A minibinder for an Orbiliaceae ricin B lectin domain-containing protein

The target, a ricin B lectin domain-containing protein from Orbiliaceae: MSFAPAQYYIYGSGPFANRTVSRSTIEDRSLFPKQIWLLSPGTQISFPWTVIKSDTGYVFQSRGASIGEDEEAVVAIINERWNTYIDWTVEPVQNDEDIYRIRTQDGKYWTIEEERGRAGNRIVLRNSGEGVQDFRIVRINTDLTEEEYEYAYHRTNHREHRGSGKGLDADPQSRFGYGKRQKTFCS

The starting binder, 68 residues long: GLEDVLDEFFDKMRKWMYKLQDWRHDNEKMPKDPEALEKAIEELKELIAELIQIIIDFINGLIEYFSQ

Backbone model:
């Protein structure tokens, strides 16, 4: 995997190659989670994604909100009350074209839902092969600022407390977020 | 308990908000076809009815809790 921490635009593939994946520009102002969409072809505004590496995968963020799952949909988590964010696994499909699949640890993939009428399509989670699951993820030619990286890292670095809190370890790899996971790609 | 009443309300509201987001996206550009417009309006009426029921259920839950 050569997926560096940076900002990216995400596009569909195949019949959806000219459409972006983004939060909607017509969101309500509540603190409830926001669905992620494949925007309609005529939409001129899309929001970039901030992606950083975590202990067990990648964290995706849009306008400061971490990305998770709810009701089998990919959502932006606005309020920690509904914290369902996920460390995503990113699998290359064709390195030359920057085509990837994005999934949960247990194998549910970002999938473009069938059209629902006149607007864009939701991004949902389905088993492998159950729809269009290939996305072109294109790096924006600007590095994350130290501030952006620190903010994104802070939003994902939840501490799993176990007893009196001596889960802090000299070896960062053994502290792997919850103190019970081992990396498989530590090199 | 009261936490259960609040949790149920917020859970129902969260799911309802997803339906509202779906409706807004499906109808971002209001249909010009009269049949399509009528369908969009009927869908909205169903959403409003569901919202009203969520509020009623919440109020009844509060009444039940505070009647203990």
């Amino acid at each position: 995997m050569s997926f560096a921490p940076a900002q990216y635009y995400i596009y569909g593939s195949g019949p959806f190659a000219n459409r972006t994946v983004s939060r909607s520009t017509i969101e309500d102002r509540s603190l409830f989670p926001k669905q992620i969409w494949l925007l309609s072809p005529g939409t001129q505004i899309s929001f970039p994604w901030t992606v950083i590496k975590s202990d067990t995968g990648y964290v995706f963020q849009s306008r400061g909100a971490s990305i998770g799952e709810d009701e089998e949909a990919v959502v932006a988590i606005i309020n920690e009350r509904w914290n369902t964010y996920i460390d995503w696994t990113v699998e290359p499909v064709q390195n030359d074209e920057d085509i990837y699949r994005i999934r949960t640890q247990d194998g549910k993939y970002w999938t473009i839902e069938e059209e629902r009428g006149r607007a864009g399509n939701r991004i949902v989670l389905r088993n492998s092969g159950e729809g269009v699951q290939d996305f072109r993820i294109v790096r924006i030619n600007t590095d994350l600022t130290e501030e952006e990286y620190e903010y994104a890292y802070h939003r994902t670095n939840h501490r799993e407390h176990r007893g009196s809190g001596k889960g802090l370890d000299a070896d960062p790899q053994s502290r792997f977020g919850y103190g019970k996971r081992q990396k498989t790609f530590c090199s | 308990g009261l936490e259960d009443v609040l949790d149920e309300f917020f859970d129902k509201m969260r799911k309802w908000m997803y339906k509202l987001q779906d409706w807004r996206h499906d109808n971002e550009k209001m249909p010009k076809d009269p049949e399509a417009l009528e369908k969009a309006i009927e869908e909205l009426k169903e959403l409003i009815a569901e919202l009203i029921q969520i509020i009623i259920d919440f109020i009844n839950g509060l009444i039940e809790y505070f009647s203990q």

The site consists mostly of target loops. It offers nonpolar surface at Ile26, Phe32, Pro33 and Trp37, negative charge at Asp70 and Glu71, and positive charge at Arg116 and Arg118. The binder meets it mainly with its first helix. All structures and binding effects described here are computed, not measured.

The first mutant changes binder methionine 13 to tyrosine, tyrosine 18 to leucine and proline 31 to glutamine, and scores far below the starting design. Originally, Met13 rests on target Phe32, Pro31 on target Arg118, and Tyr18 hydrogen-bonds to target Asp70 while touching Pro33, Gln35 and Val75. Leucine cannot make that bond, a possible cost, but the mutant has no reliable modelled placement to inspect.

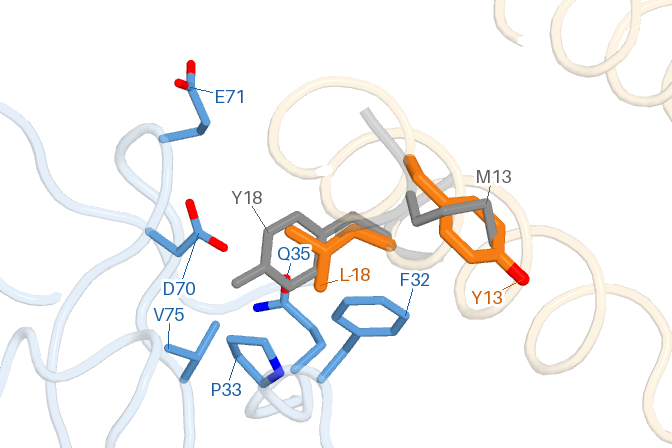
Tyrosine 18 to leucine and methionine 13 to tyrosine near target Phe32 and Asp70, with old side chains gray, new ones orange and target residues blue. These views use one predicted model apiece and draw its polar contacts as dashes; some don't hold up in repeat predictions, and the text doesn't count them.

With arginine 24 to methionine and aspartate 26 to asparagine, computed binding goes up. Arg24 hydrogen-bonds to the backbone of target Ile26, whereas the flexible, nonpolar Met24 lies along Ile26, Glu27 and Asp28. Asn26 gives up a salt bridge to target Arg116, keeps its backbone bond to Arg118, packs against Arg118 and Ala119, and bonds to the Gly120 backbone. A closer fit to these loops may outweigh the lost bonds. Both substitutions enter the running best.

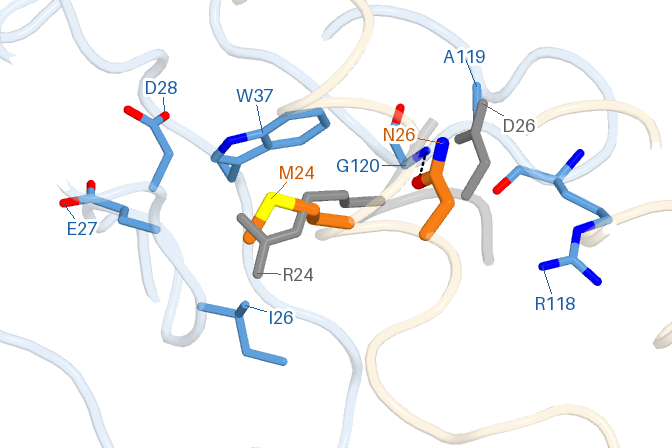
Aspartate 26 to asparagine and arginine 24 to methionine, with target Ile26, Asp28, Arg118 and Gly120.

Changing phenylalanine 10 to glutamine and glutamate 43 to glutamine is strongly disfavored by the calculation. In the running best, Phe10 leans on target Arg81 and Trp82, while Glu43, on the second helix, only grazes target Arg118. The new contacts are uncertain, but lost aromatic packing is a plausible cause.

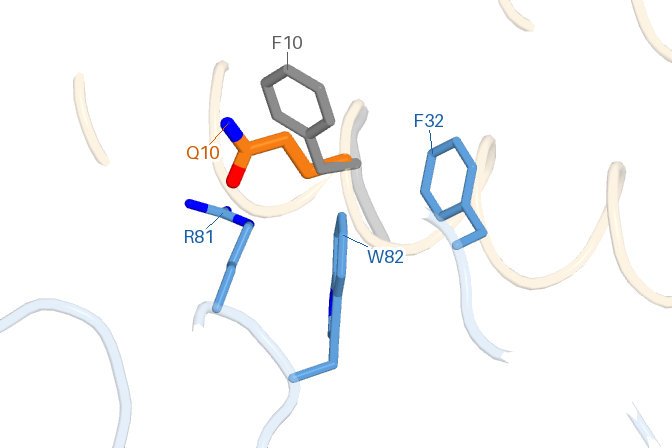
Phenylalanine 10 to glutamine on the earlier pose, with target Arg81 and Trp82.

Arginine 14 to phenylalanine, paired with asparagine 26 to aspartate, sends computed binding sharply down. Binder Arg14 forms salt bridges with target Asp70 and Glu71 and touches Phe32, Pro33 and Trp82. Phenylalanine cannot pair with those acids, and the reversion at 26 may cost loop contacts too. No dependable arrangement emerges.

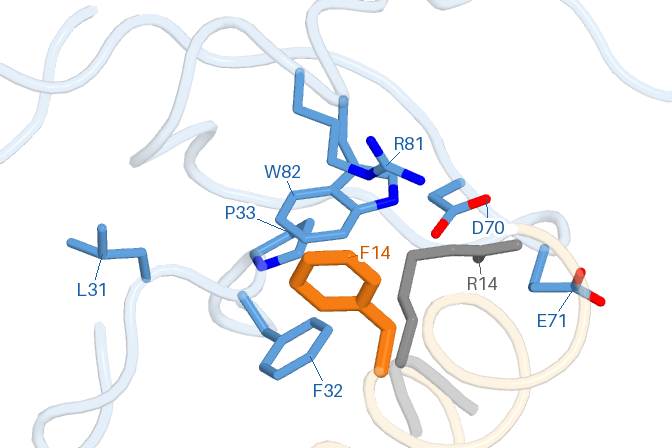
Arginine 14 to phenylalanine on the earlier pose, with target Phe32, Asp70 and Glu71.

The mutant with aspartate 7 to glutamate and alanine 36 to tryptophan scores far below the running best. Binder Asp7 pairs with target Arg81, and Ala36, on the second helix, has no steady target partner. Glutamate keeps the charge and the mutant's position is unresolved, so the contacts do not explain the drop.

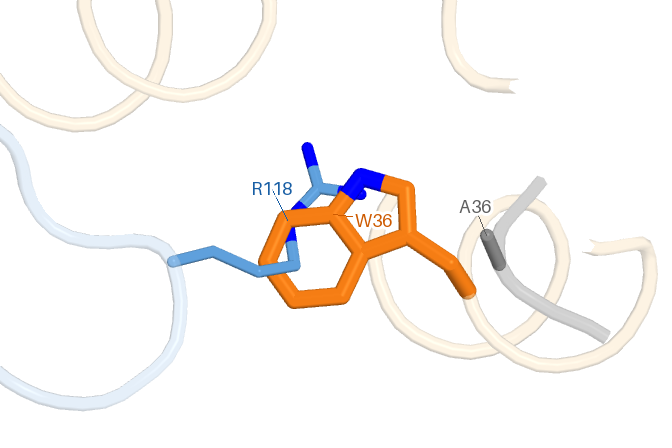
Alanine 36 to tryptophan on the earlier pose, with target Arg118.

Glutamine 21 to tryptophan plus histidine 25 to asparagine is computed to be very unfavorable. Binder Gln21 hydrogen-bonds to target Asp28 and the backbone of Pro33 and Gln35, while His25 bonds to target Ser24 and touches Trp37. The mutant cannot be placed reliably. Tryptophan probably fits the amide's polar niche poorly, and asparagine lacks histidine's ring.

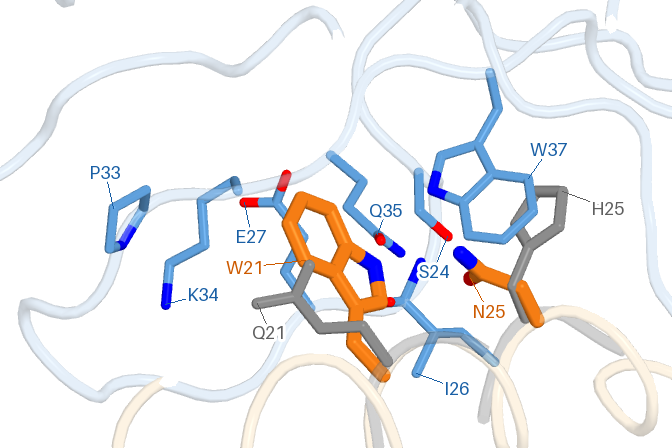
Glutamine 21 to tryptophan and histidine 25 to asparagine on the earlier pose, with target Ser24, Gln35 and Trp37.

For tyrosine 18 to arginine with aspartate 22 to proline, computed binding falls steeply. The pair removes the binder's Tyr18 ring and Asp22's links to target Gln35 and Arg116, and no new contacts can be trusted. Proline, lacking a backbone amide hydrogen, may also distort the first helix.

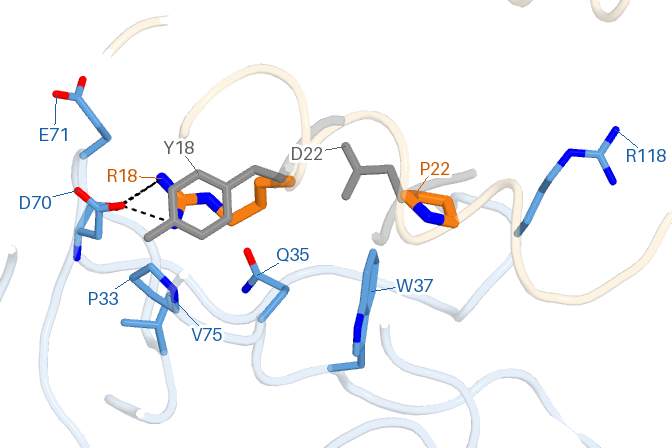
Tyrosine 18 to arginine and aspartate 22 to proline, with target Gln35, Trp37 and Asp70.

Arginine 14 to tryptophan and histidine 25 to tyrosine together are heavily disfavored. Tryptophan offers no charge to target Asp70 and Glu71, and tyrosine may be too long to reproduce histidine's bond to target Ser24. Both ideas rest on the old contacts, since the new complex is poorly defined.

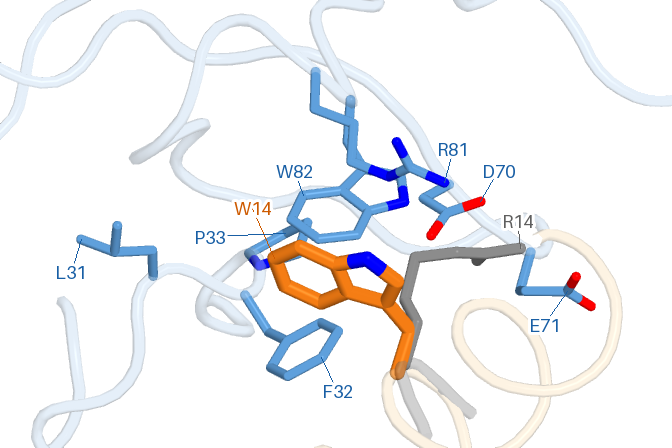
Arginine 14 to tryptophan on the earlier pose, with target Asp70, Glu71 and Trp82.

Combining arginine 14 to tyrosine, tyrosine 18 to histidine and histidine 25 to arginine scores far below the running best. The original side chains make polar bonds to target Asp70, Glu71 and Ser24. Disturbing them all at once may be why the binder finds no convincing position.

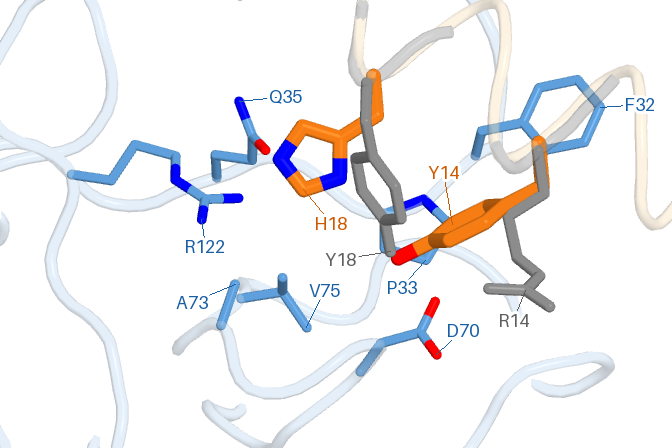
Arginine 14 to tyrosine and tyrosine 18 to histidine on the earlier pose, with target Pro33, Asp70 and Val75.

Aspartate 22 to serine with alanine 36 to leucine lowers computed binding greatly. Binder Ser22 touches target Trp37 but loses aspartate's hydrogen bond to Gln35 and salt bridge to Arg116. Leu36, like alanine, makes no steady contact. Elsewhere, binder Asp7 loses target Arg81, and binder Asp11 approaches the like-charged target Glu71. The missing charge at 22 is a likely contributor, though it is not tested alone.

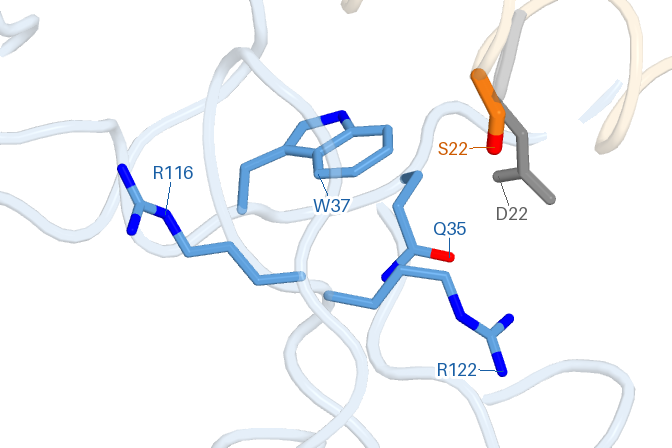
Aspartate 22 to serine, with target Gln35, Trp37 and Arg116.

The set of arginine 14 to asparagine, tyrosine 18 to leucine and glutamate 28 to leucine is computed to be highly unfavorable. It removes side chains that bond to target Asp70 and Glu71 and, from the binder's loop, to target Thr25. The resulting geometry is unclear, but asparagine is probably a poor stand-in for the longer, charged arginine.

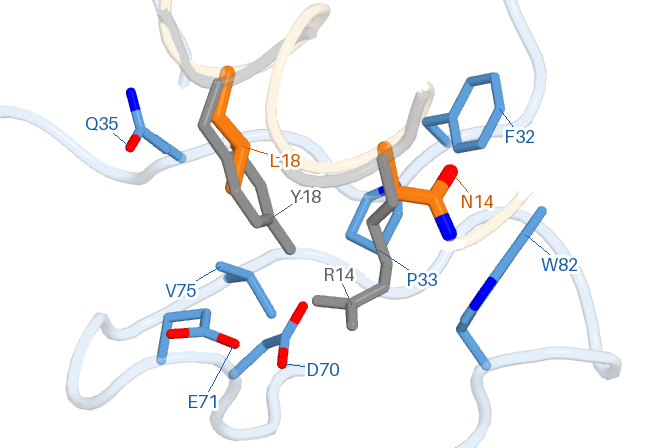
Tyrosine 18 to leucine and arginine 14 to asparagine on the earlier pose, with target Asp70, Glu71 and Val75.

With arginine 14 to tyrosine and tyrosine 18 to phenylalanine, the binder scores far below the running best. Phenylalanine keeps the ring but lacks the hydroxyl that bonds to target Asp70, and Tyr14 cannot form salt bridges. No trustworthy complex results, suggesting that aromatic packing alone does not satisfy this acidic patch.

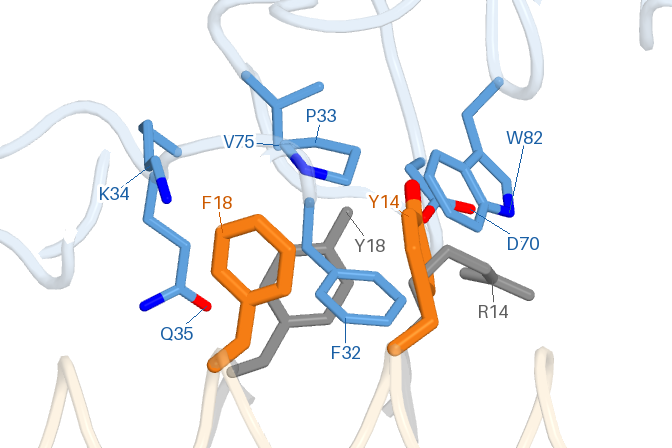
Tyrosine 18 to phenylalanine and arginine 14 to tyrosine on the earlier pose, with target Pro33, Asp70 and Val75.

Arginine 14 to phenylalanine alongside histidine 25 to leucine is strongly disfavored by the calculation. Neither nonpolar replacement can supply the old bonds to target Asp70, Glu71 or Ser24, which may explain why the binder's placement becomes uncertain.

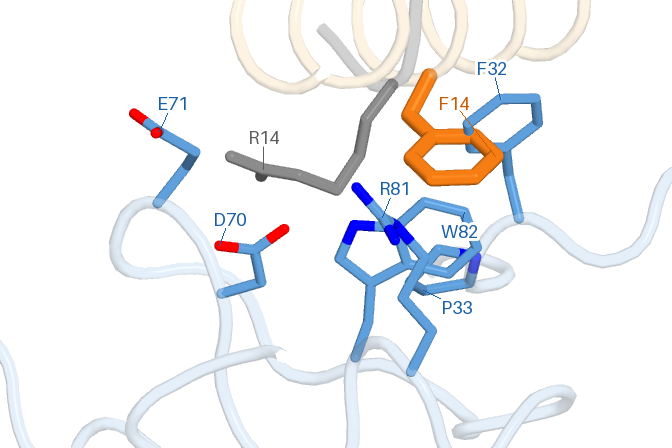
Arginine 14 to phenylalanine on the earlier pose, with target Phe32, Asp70 and Glu71.

Methionine 17 to aspartate, aspartate 22 to glutamate and lysine 32 to proline together score above the running best. Met17 lies against target Asp28 and Phe32. Asp17 keeps the Phe32 contact and adds a hydrogen bond to target Ser30 and a salt bridge to Lys34, perhaps offsetting repulsion from Asp28. The longer Glu22 loses the bond to target Gln35 but retains the Arg116 bridge and reaches Trp37. In the binder's loop, Pro32 brushes target Arg118, where lysine has no steady contact. Binder Leu20 also gains contact with target Asp28, while contacts with target Arg81 are lost. All three substitutions are carried forward, their separate contributions unknown.

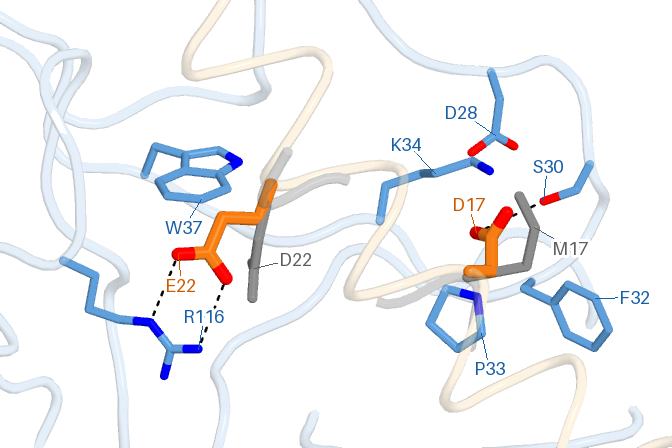
Methionine 17 to aspartate and aspartate 22 to glutamate, with target Ser30, Lys34, Trp37 and Arg116.

Valine 5 to isoleucine, glutamate 28 to leucine and lysine 29 to leucine leave computed binding about the same. Position 5 has no steady target contact either way. Leu28 loses the bond to target Thr25 but stays against Ile26, and Leu29 joins it there, whereas Lys29 only skims target Gly42 and Thr43. Added packing may balance the lost bond. The running best is unchanged.

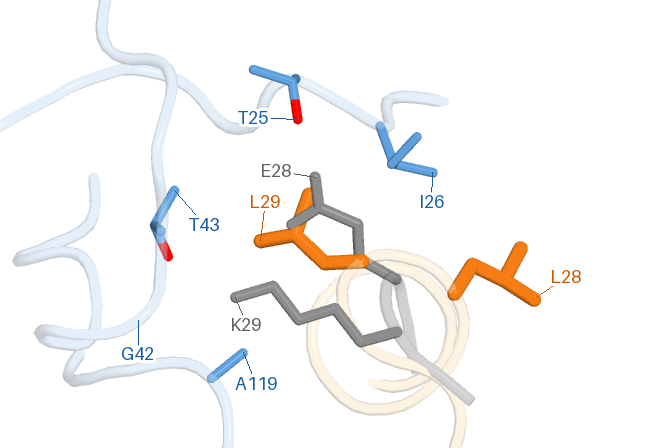
Lysine 29 to leucine and glutamate 28 to leucine, with target Thr25, Ile26, Gly42 and Thr43.

The best design overall carries Asp17, Glu22, Met24, Asn26 and Pro32, and its predicted binding is far above that of the start: GLEDVLDEFFDKMRKWDYKLQEWMHNNEKMPPDPEALEKAIEELKELIAELIQIIIDFINGLIEYFSQ

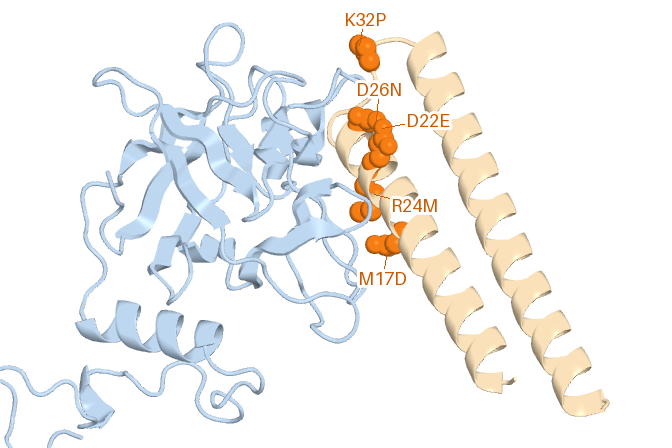
The final complex, with the target pale blue, the binder pale orange and side chains that differ from the start as orange spheres.

Against this target, the predictions favor a helix that combines packing with well-placed polar groups. Binder Arg14 and Tyr18 supply a positive charge and a hydroxyl to the patch around target Asp70. Gln21 offers an amide to the target backbone, and His25 a hydrogen-bonding ring to target Ser24 and Trp37. The favored combinations put acids at 17 and 22, facing target Lys34 and Arg116, a flexible nonpolar chain at 24 and a neutral amide at 26. The binder's loop appears to tolerate leucine at 28 and 29. Although every substitution comes in a group, the calculations argue against removing the charge at 14 or 22, replacing Phe10, Tyr18, Gln21 or His25, or putting proline inside the binding helix.